# Substitutions in a minibinder against RNA 2',3'-cyclic phosphodiesterase

The target was RNA 2',3'-cyclic phosphodiesterase from Thermoanaerobacteraceae.

Target sequence: MRAFLAVKLSESVINDIKNLQDELKKYTIKGRWTNKDNLHITLKFFGEINVEEVNKIREITNNISLSFKSFGIRLNKIGCFEGKDNIRVLWVNVVDDKNLMALHDALETELSKAGYRKDDKKFKTHITIARDITLIKSIEEINSIYKLNSDYFMISNIYLMESKLENNKRVYVPIFDVPLRNQ

Starting binder sequence: MTEEEKREAENRKIAEEQYEELKRTYGDEAKGLSRTELMMFLNDNLGELSDEDLNMIIKEFFEIFDAN

All structures and outcomes here reflect a model's prediction of the interface, and none was measured at the bench.

## Variant 1: G32D and E48D

G32D with E48D was predicted to boost binding, and this variant became the parent sequence. Binder position 32, in helix 2, kept its backbone hydrogen bond to target K124, while loop position 48 still only grazed target L165 and N168. These contacts did not explain the gain.

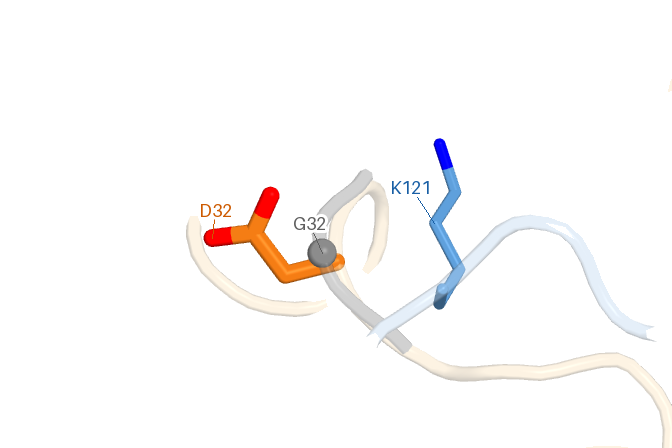
G32D near target K121, with the old side chain in gray, the new one in orange and target residues in blue. These views use one predicted model apiece and draw its polar contacts as dashes; the text follows the consensus of the predictions, so the two can differ.

## Variant 2: T36N and N55D

T36N with N55D scored far below the parent sequence. In helix 3, binder T36 had packed against target T42, K44 and F45. Asparagine made hydrogen bonds to the target backbone but lost that packing. In helix 4, D55 turned a hydrogen bond with target R2 into a salt bridge, but put a negative charge beside target E48.

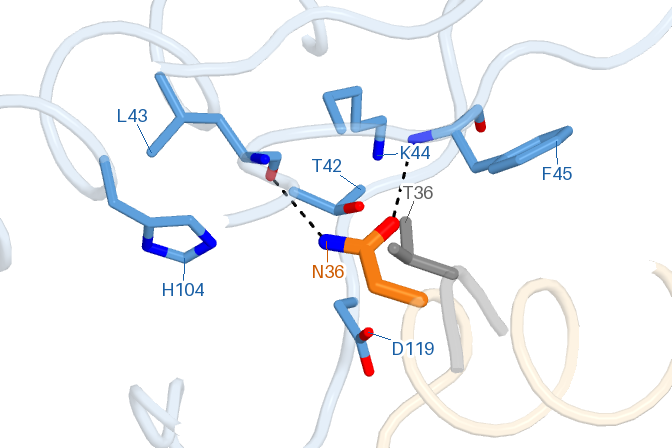
T36N with target T42, L43, K44, F45 and D119.

## Variant 3: N43E

With N43E, the modelled interaction got stronger. In helix 3, the binder's asparagine had packed on target F45 and hydrogen-bonded to S163 and Y172. Glutamate kept the F45 and S163 contacts and added salt bridges to target R2 and R170. Its charge and reach probably suited these arginines, and it was carried forward into the parent sequence.

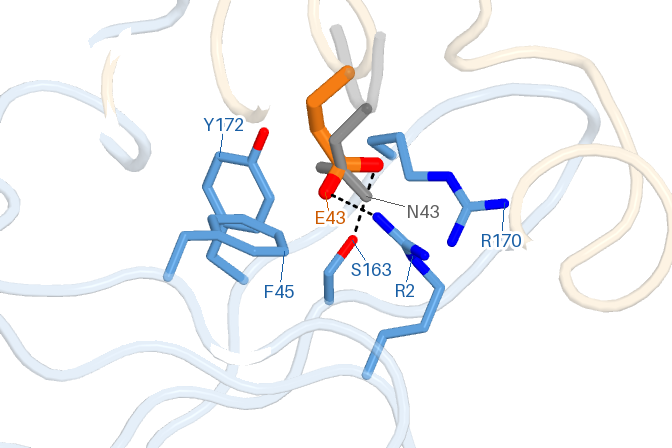
N43E with target R2, F45, S163, R170 and Y172.

## Variant 4: E29P, E43D and L49D

Together, E29P, E43D and L49D were predicted to diminish binding. Proline in helix 2 gave up the packing of binder E29 on target F81. The shorter D43 still paired with target R2 but no longer reached R170, while loop residue D49 preserved a backbone hydrogen bond to R170. Either loss could have contributed.

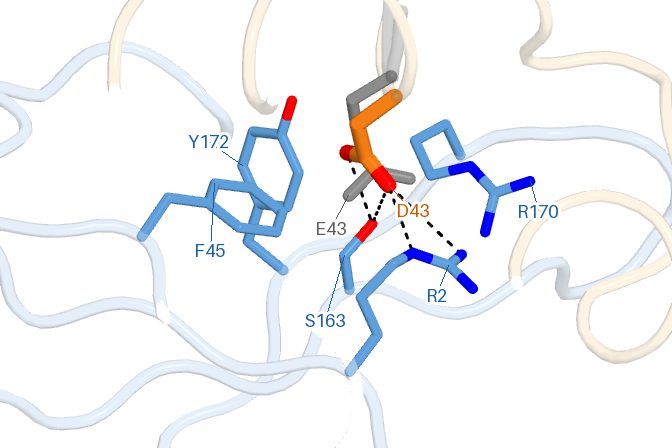
E43D with target R2, F45, S163, R170 and Y172.

## Variant 5: E21H, T36N and N55D

The modelled interaction got much weaker with E21H, T36N and N55D. In helix 1, histidine removed both a salt bridge to target R88 and a like-charge approach to target D132. Binder N36 packed on target T42 and K44 but not F45, and D55 again sat near target E48.

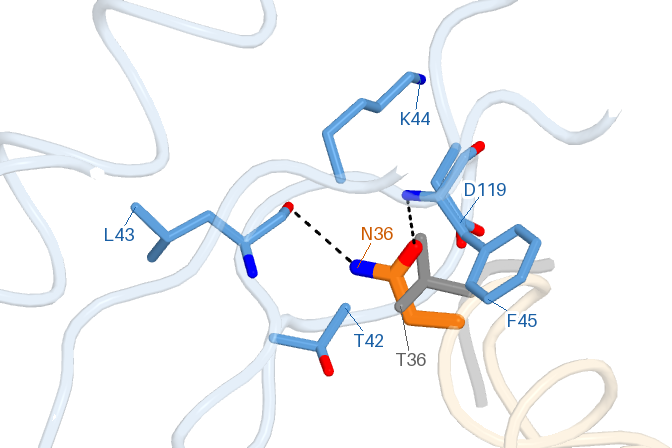
T36N with target T42, L43, K44, F45 and D119.

## Variant 6: T36N and N55D

T36N and N55D, now on the parent sequence containing E43, scored far below it. The pair therefore did not need E21H to cause a large drop. Again, binder position 36 lost its packing on target F45, and position 55 traded a hydrogen bond with target E48 for likely repulsion. Their separate effects remained unknown.

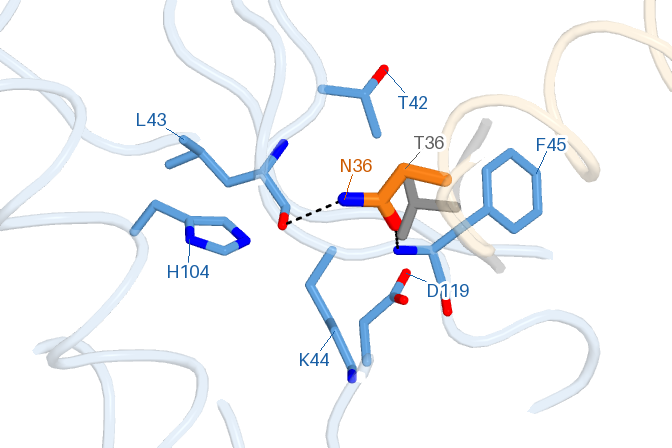
T36N with target T42, L43, K44, F45 and D119.

## Variant 7: E29L, E43D and N55R

Combining E29L, E43D and N55R was predicted to diminish binding sharply. Binder L29 no longer packed on target F81, and D43 again fell short of target R170. R55 lay against target E48 but lost the asparagine's hydrogen bonds to E48 and R2. A neutral amide may fit best between these oppositely charged residues.

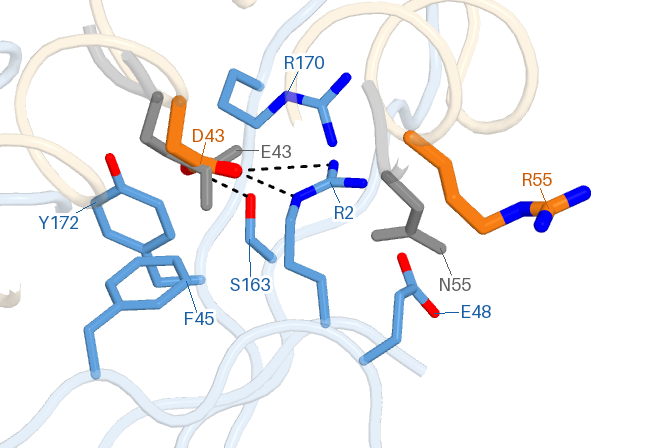
E43D and N55R with target R2, F45, E48, S163 and R170.

## Variant 8: G47W and N55R

G47W with N55R scored far below the parent sequence, and the binder could not be placed reliably. Binder G47 had made a backbone hydrogen bond to target R170 from a loop, where tryptophan may have been too bulky. N55R, however, had also featured in the previous large drop.

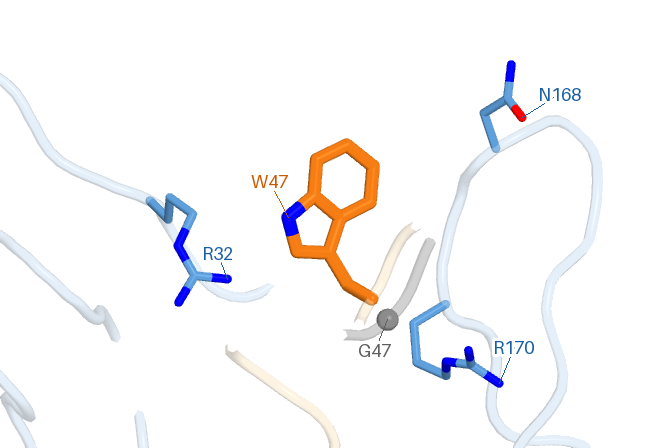
G47W with target R32, N168 and R170.

## Variant 9: Y26P and R35Y

Y26P and R35Y made the modelled interaction much weaker. Binder Y26 had packed on target F81 and V89 and hydrogen-bonded to R131. Proline kept none of this and may also have distorted helix 1. In helix 3, Y35 removed a like-charge pairing with target R117 and still packed against it, but lost packing on target D119.

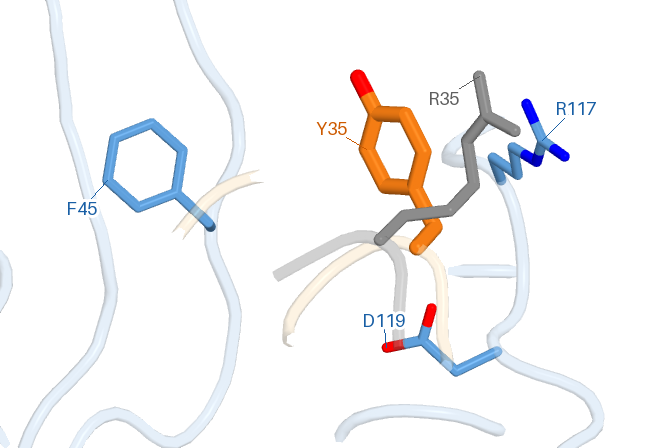
R35Y with target F45, R117 and D119.

## Variant 10: L49V, D51E and D66N

A large drop in predicted binding followed L49V, D51E and D66N. Binder V49 kept the backbone hydrogen bond to target R170. In helix 4, E51 formed salt bridges with target R2 and R170 and touched L165, while N66 lost a marginal contact with target R117. These local changes did not explain the drop, although the binder's helix 2 also lost backbone hydrogen bonds to target K121 and K124.

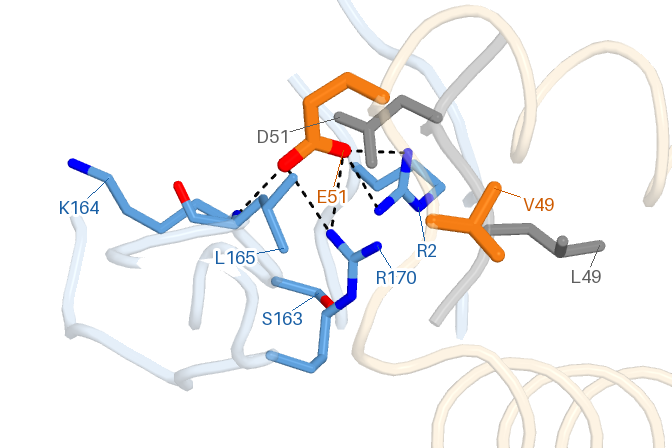
D51E and L49V with target R2, S163, K164, L165 and R170.

## Variant 11: D32E, R35S and E43L

The variant carrying D32E, R35S and E43L scored far below the parent sequence and gave no dependable bound structure. Binder D32 and R35 had made backbone hydrogen bonds to target K124 and D119, respectively. Leucine could not supply the salt bridges of E43 to target R2 and R170, one plausible cause among several.

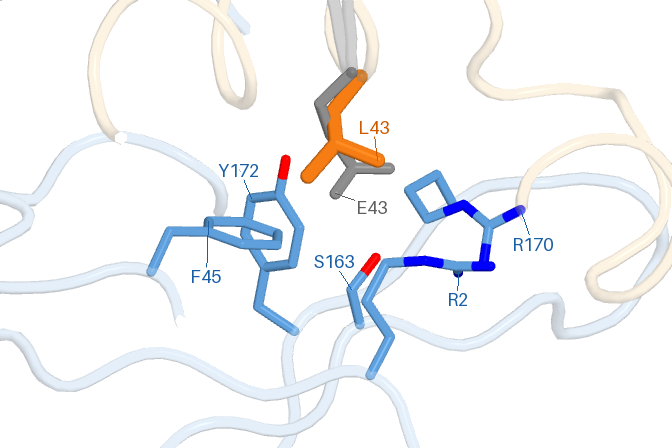
E43L with target R2, F45, S163, R170 and Y172.

## Variant 12: S34H, M40Y and D51Q

S34H, M40Y and D51Q were predicted to diminish binding greatly, leaving the binder's position uncertain. Loop residue S34 had rested on target D119 and K121, and M40 of helix 3 on target T42 and F45. Rings may have crowded these sites, while glutamine removed the charge that paired binder D51 with target R170.

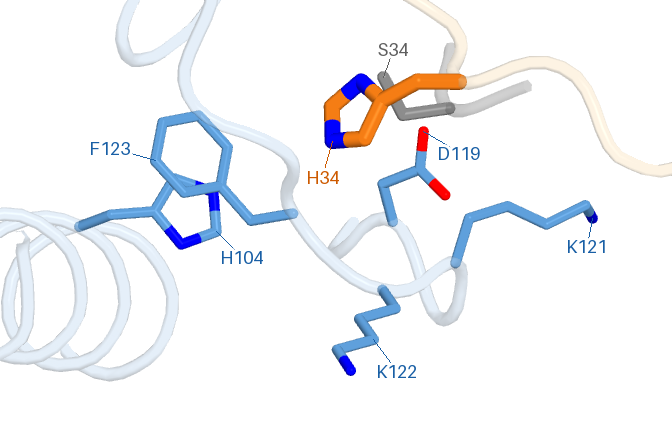
S34H with target H104, D119, K121, K122 and F123.

## Variant 13: M39Y

M39Y scored about level with the parent sequence and was not retained. In helix 3, tyrosine kept the methionine's packing on target F45 and extended it to target G47. The site apparently had room for a ring, but the added contact brought no clear benefit.

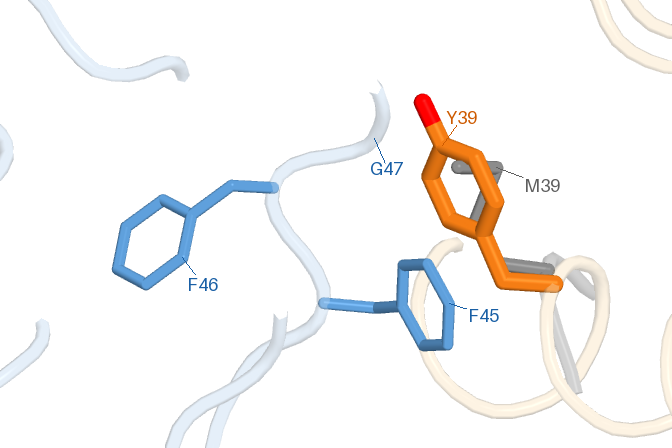
M39Y with target F45, F46 and G47.

## Variant 14: S50P

S50P left predicted binding essentially unchanged, and the parent sequence stayed as it was. The binder's serine had only brushed target L165 and R170, and proline still brushed L165. This peripheral loop position apparently tolerated a rigid residue.

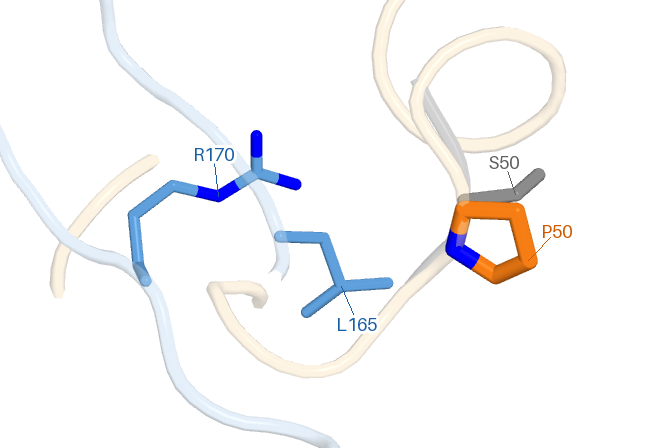
S50P with target L165 and R170.

## Variant 15: E29I, S34K and G47E

With E29I, S34K and G47E, the modelled interaction got much weaker. Binder I29 still packed on target F81, K34 gained a salt bridge to target E108 and a hydrogen bond to H104, and E47 packed on target R170. However, binder D32 and T36 lost backbone hydrogen bonds to target K124 and D119, suggesting that the new contacts came at their neighbors' expense.

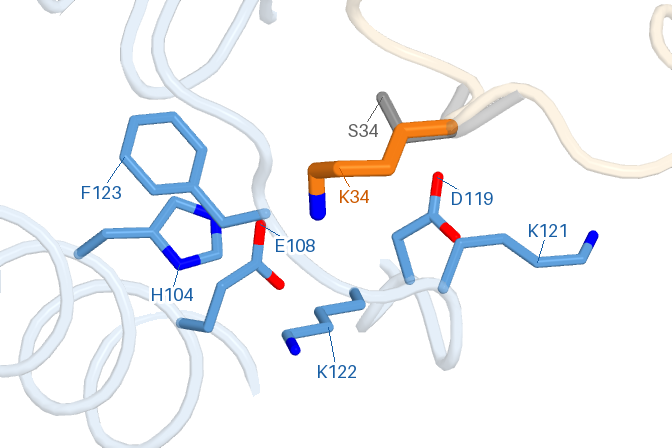
S34K with target H104, E108, D119, K121, K122 and F123.

## Variant 16: E21H, M39Y and I58M

E21H, M39Y and I58M together scored above the parent sequence and were carried forward. Binder H21 gave up the salt bridge to target R88 but replaced likely repulsion from target D132 with a hydrogen bond. Y39 covered target F45 and G47, and M58 in helix 4 packed on target R2, which isoleucine had hardly reached. Since M39Y alone had been neutral, the gain probably required at least one of the other substitutions.

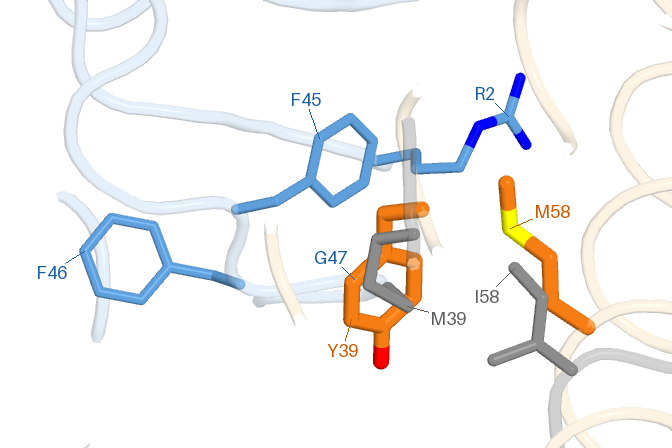
M39Y and I58M with target R2, F45, F46 and G47.

## Variant 17: L54Q

L54Q was predicted to diminish binding. In helix 4, glutamine kept the leucine's packing on target R2 and added hydrogen bonds to R2 and R170. Elsewhere, the binder's helix 1 lost hydrogen bonds to target K84, R131 and D132. A nonpolar side chain may have seated the binder better here.

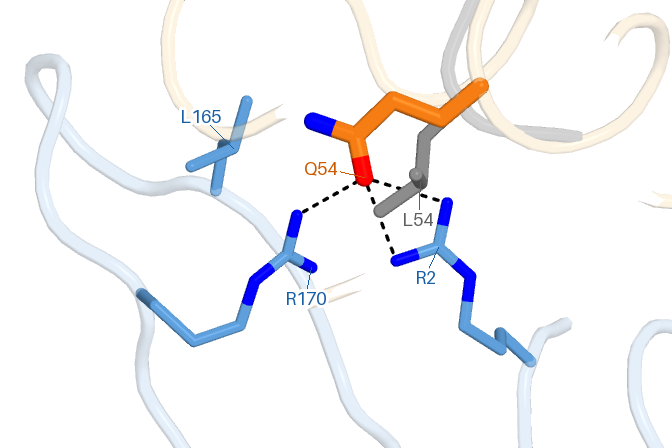
L54Q with target R2, L165 and R170.

## Variant 18: E29F, L33M and D51H

E29F, L33M and D51H scored far below the parent sequence, with no trustworthy binding geometry. Binder E29 had packed on target F81, and loop residue L33 had only skimmed target K121 and K124. Histidine removed the charge behind the salt bridges from binder D51 to target R2 and R170, a plausible but untested cause.

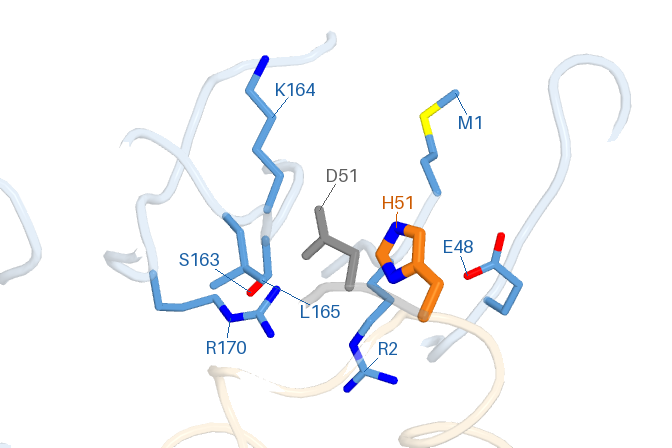
D51H with target R2, E48, S163, K164, L165 and R170.

## What the predictions favor

Variant 16 was the best design overall, carrying E21H, G32D, M39Y, N43E, E48D and I58M. It scored far above the starting binder and had a confidently predicted interface.

Final binder sequence: MTEEEKREAENRKIAEEQYEHLKRTYGDEAKDLSRTELYMFLEDNLGDLSDEDLNMIMKEFFEIFDAN

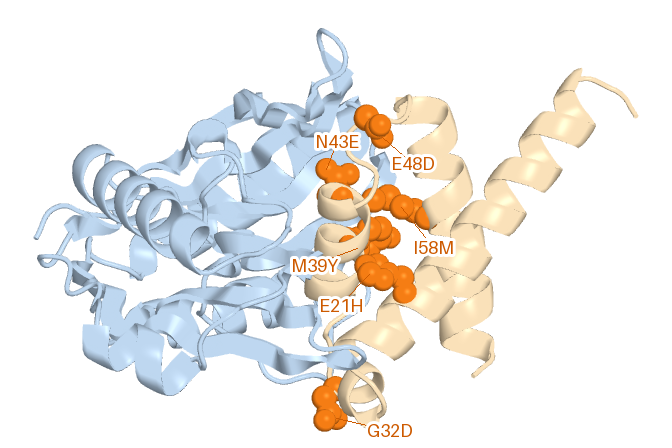
The final complex, with the target in pale blue, the binder in pale orange and side chains that differ from the start as orange spheres.

The predictions favored acidic side chains facing the target's arginines. Glutamate at binder position 43 had the clearest support, as the only substitution to improve predicted binding alone. In the final model it paired with target R2, while binder D51 paired with R2 and R170, and D44 with R131. Binder L54 and M58 added nonpolar packing on R2, and neutral N55 bridged target R2 and E48.

Helix 3 covered target F45 with T36, M40, E43 and either methionine or tyrosine at position 39. Binder Y26 and E29 packed on target F81, and H21 hydrogen-bonded to target D132. Backbone hydrogen bonds from binder positions 31, 32, 35, 47 and 49 completed the main contacts.

The predictions argued against glutamine at binder position 54 and against T36N combined with N55D. Shortening E43, charging position 55, replacing D51, enlarging S34 or G47, and putting proline at 26 or 29 also fared poorly, though only in combination with other substitutions. Extra contacts were no guarantee of stronger predicted binding, particularly when existing ones were lost elsewhere.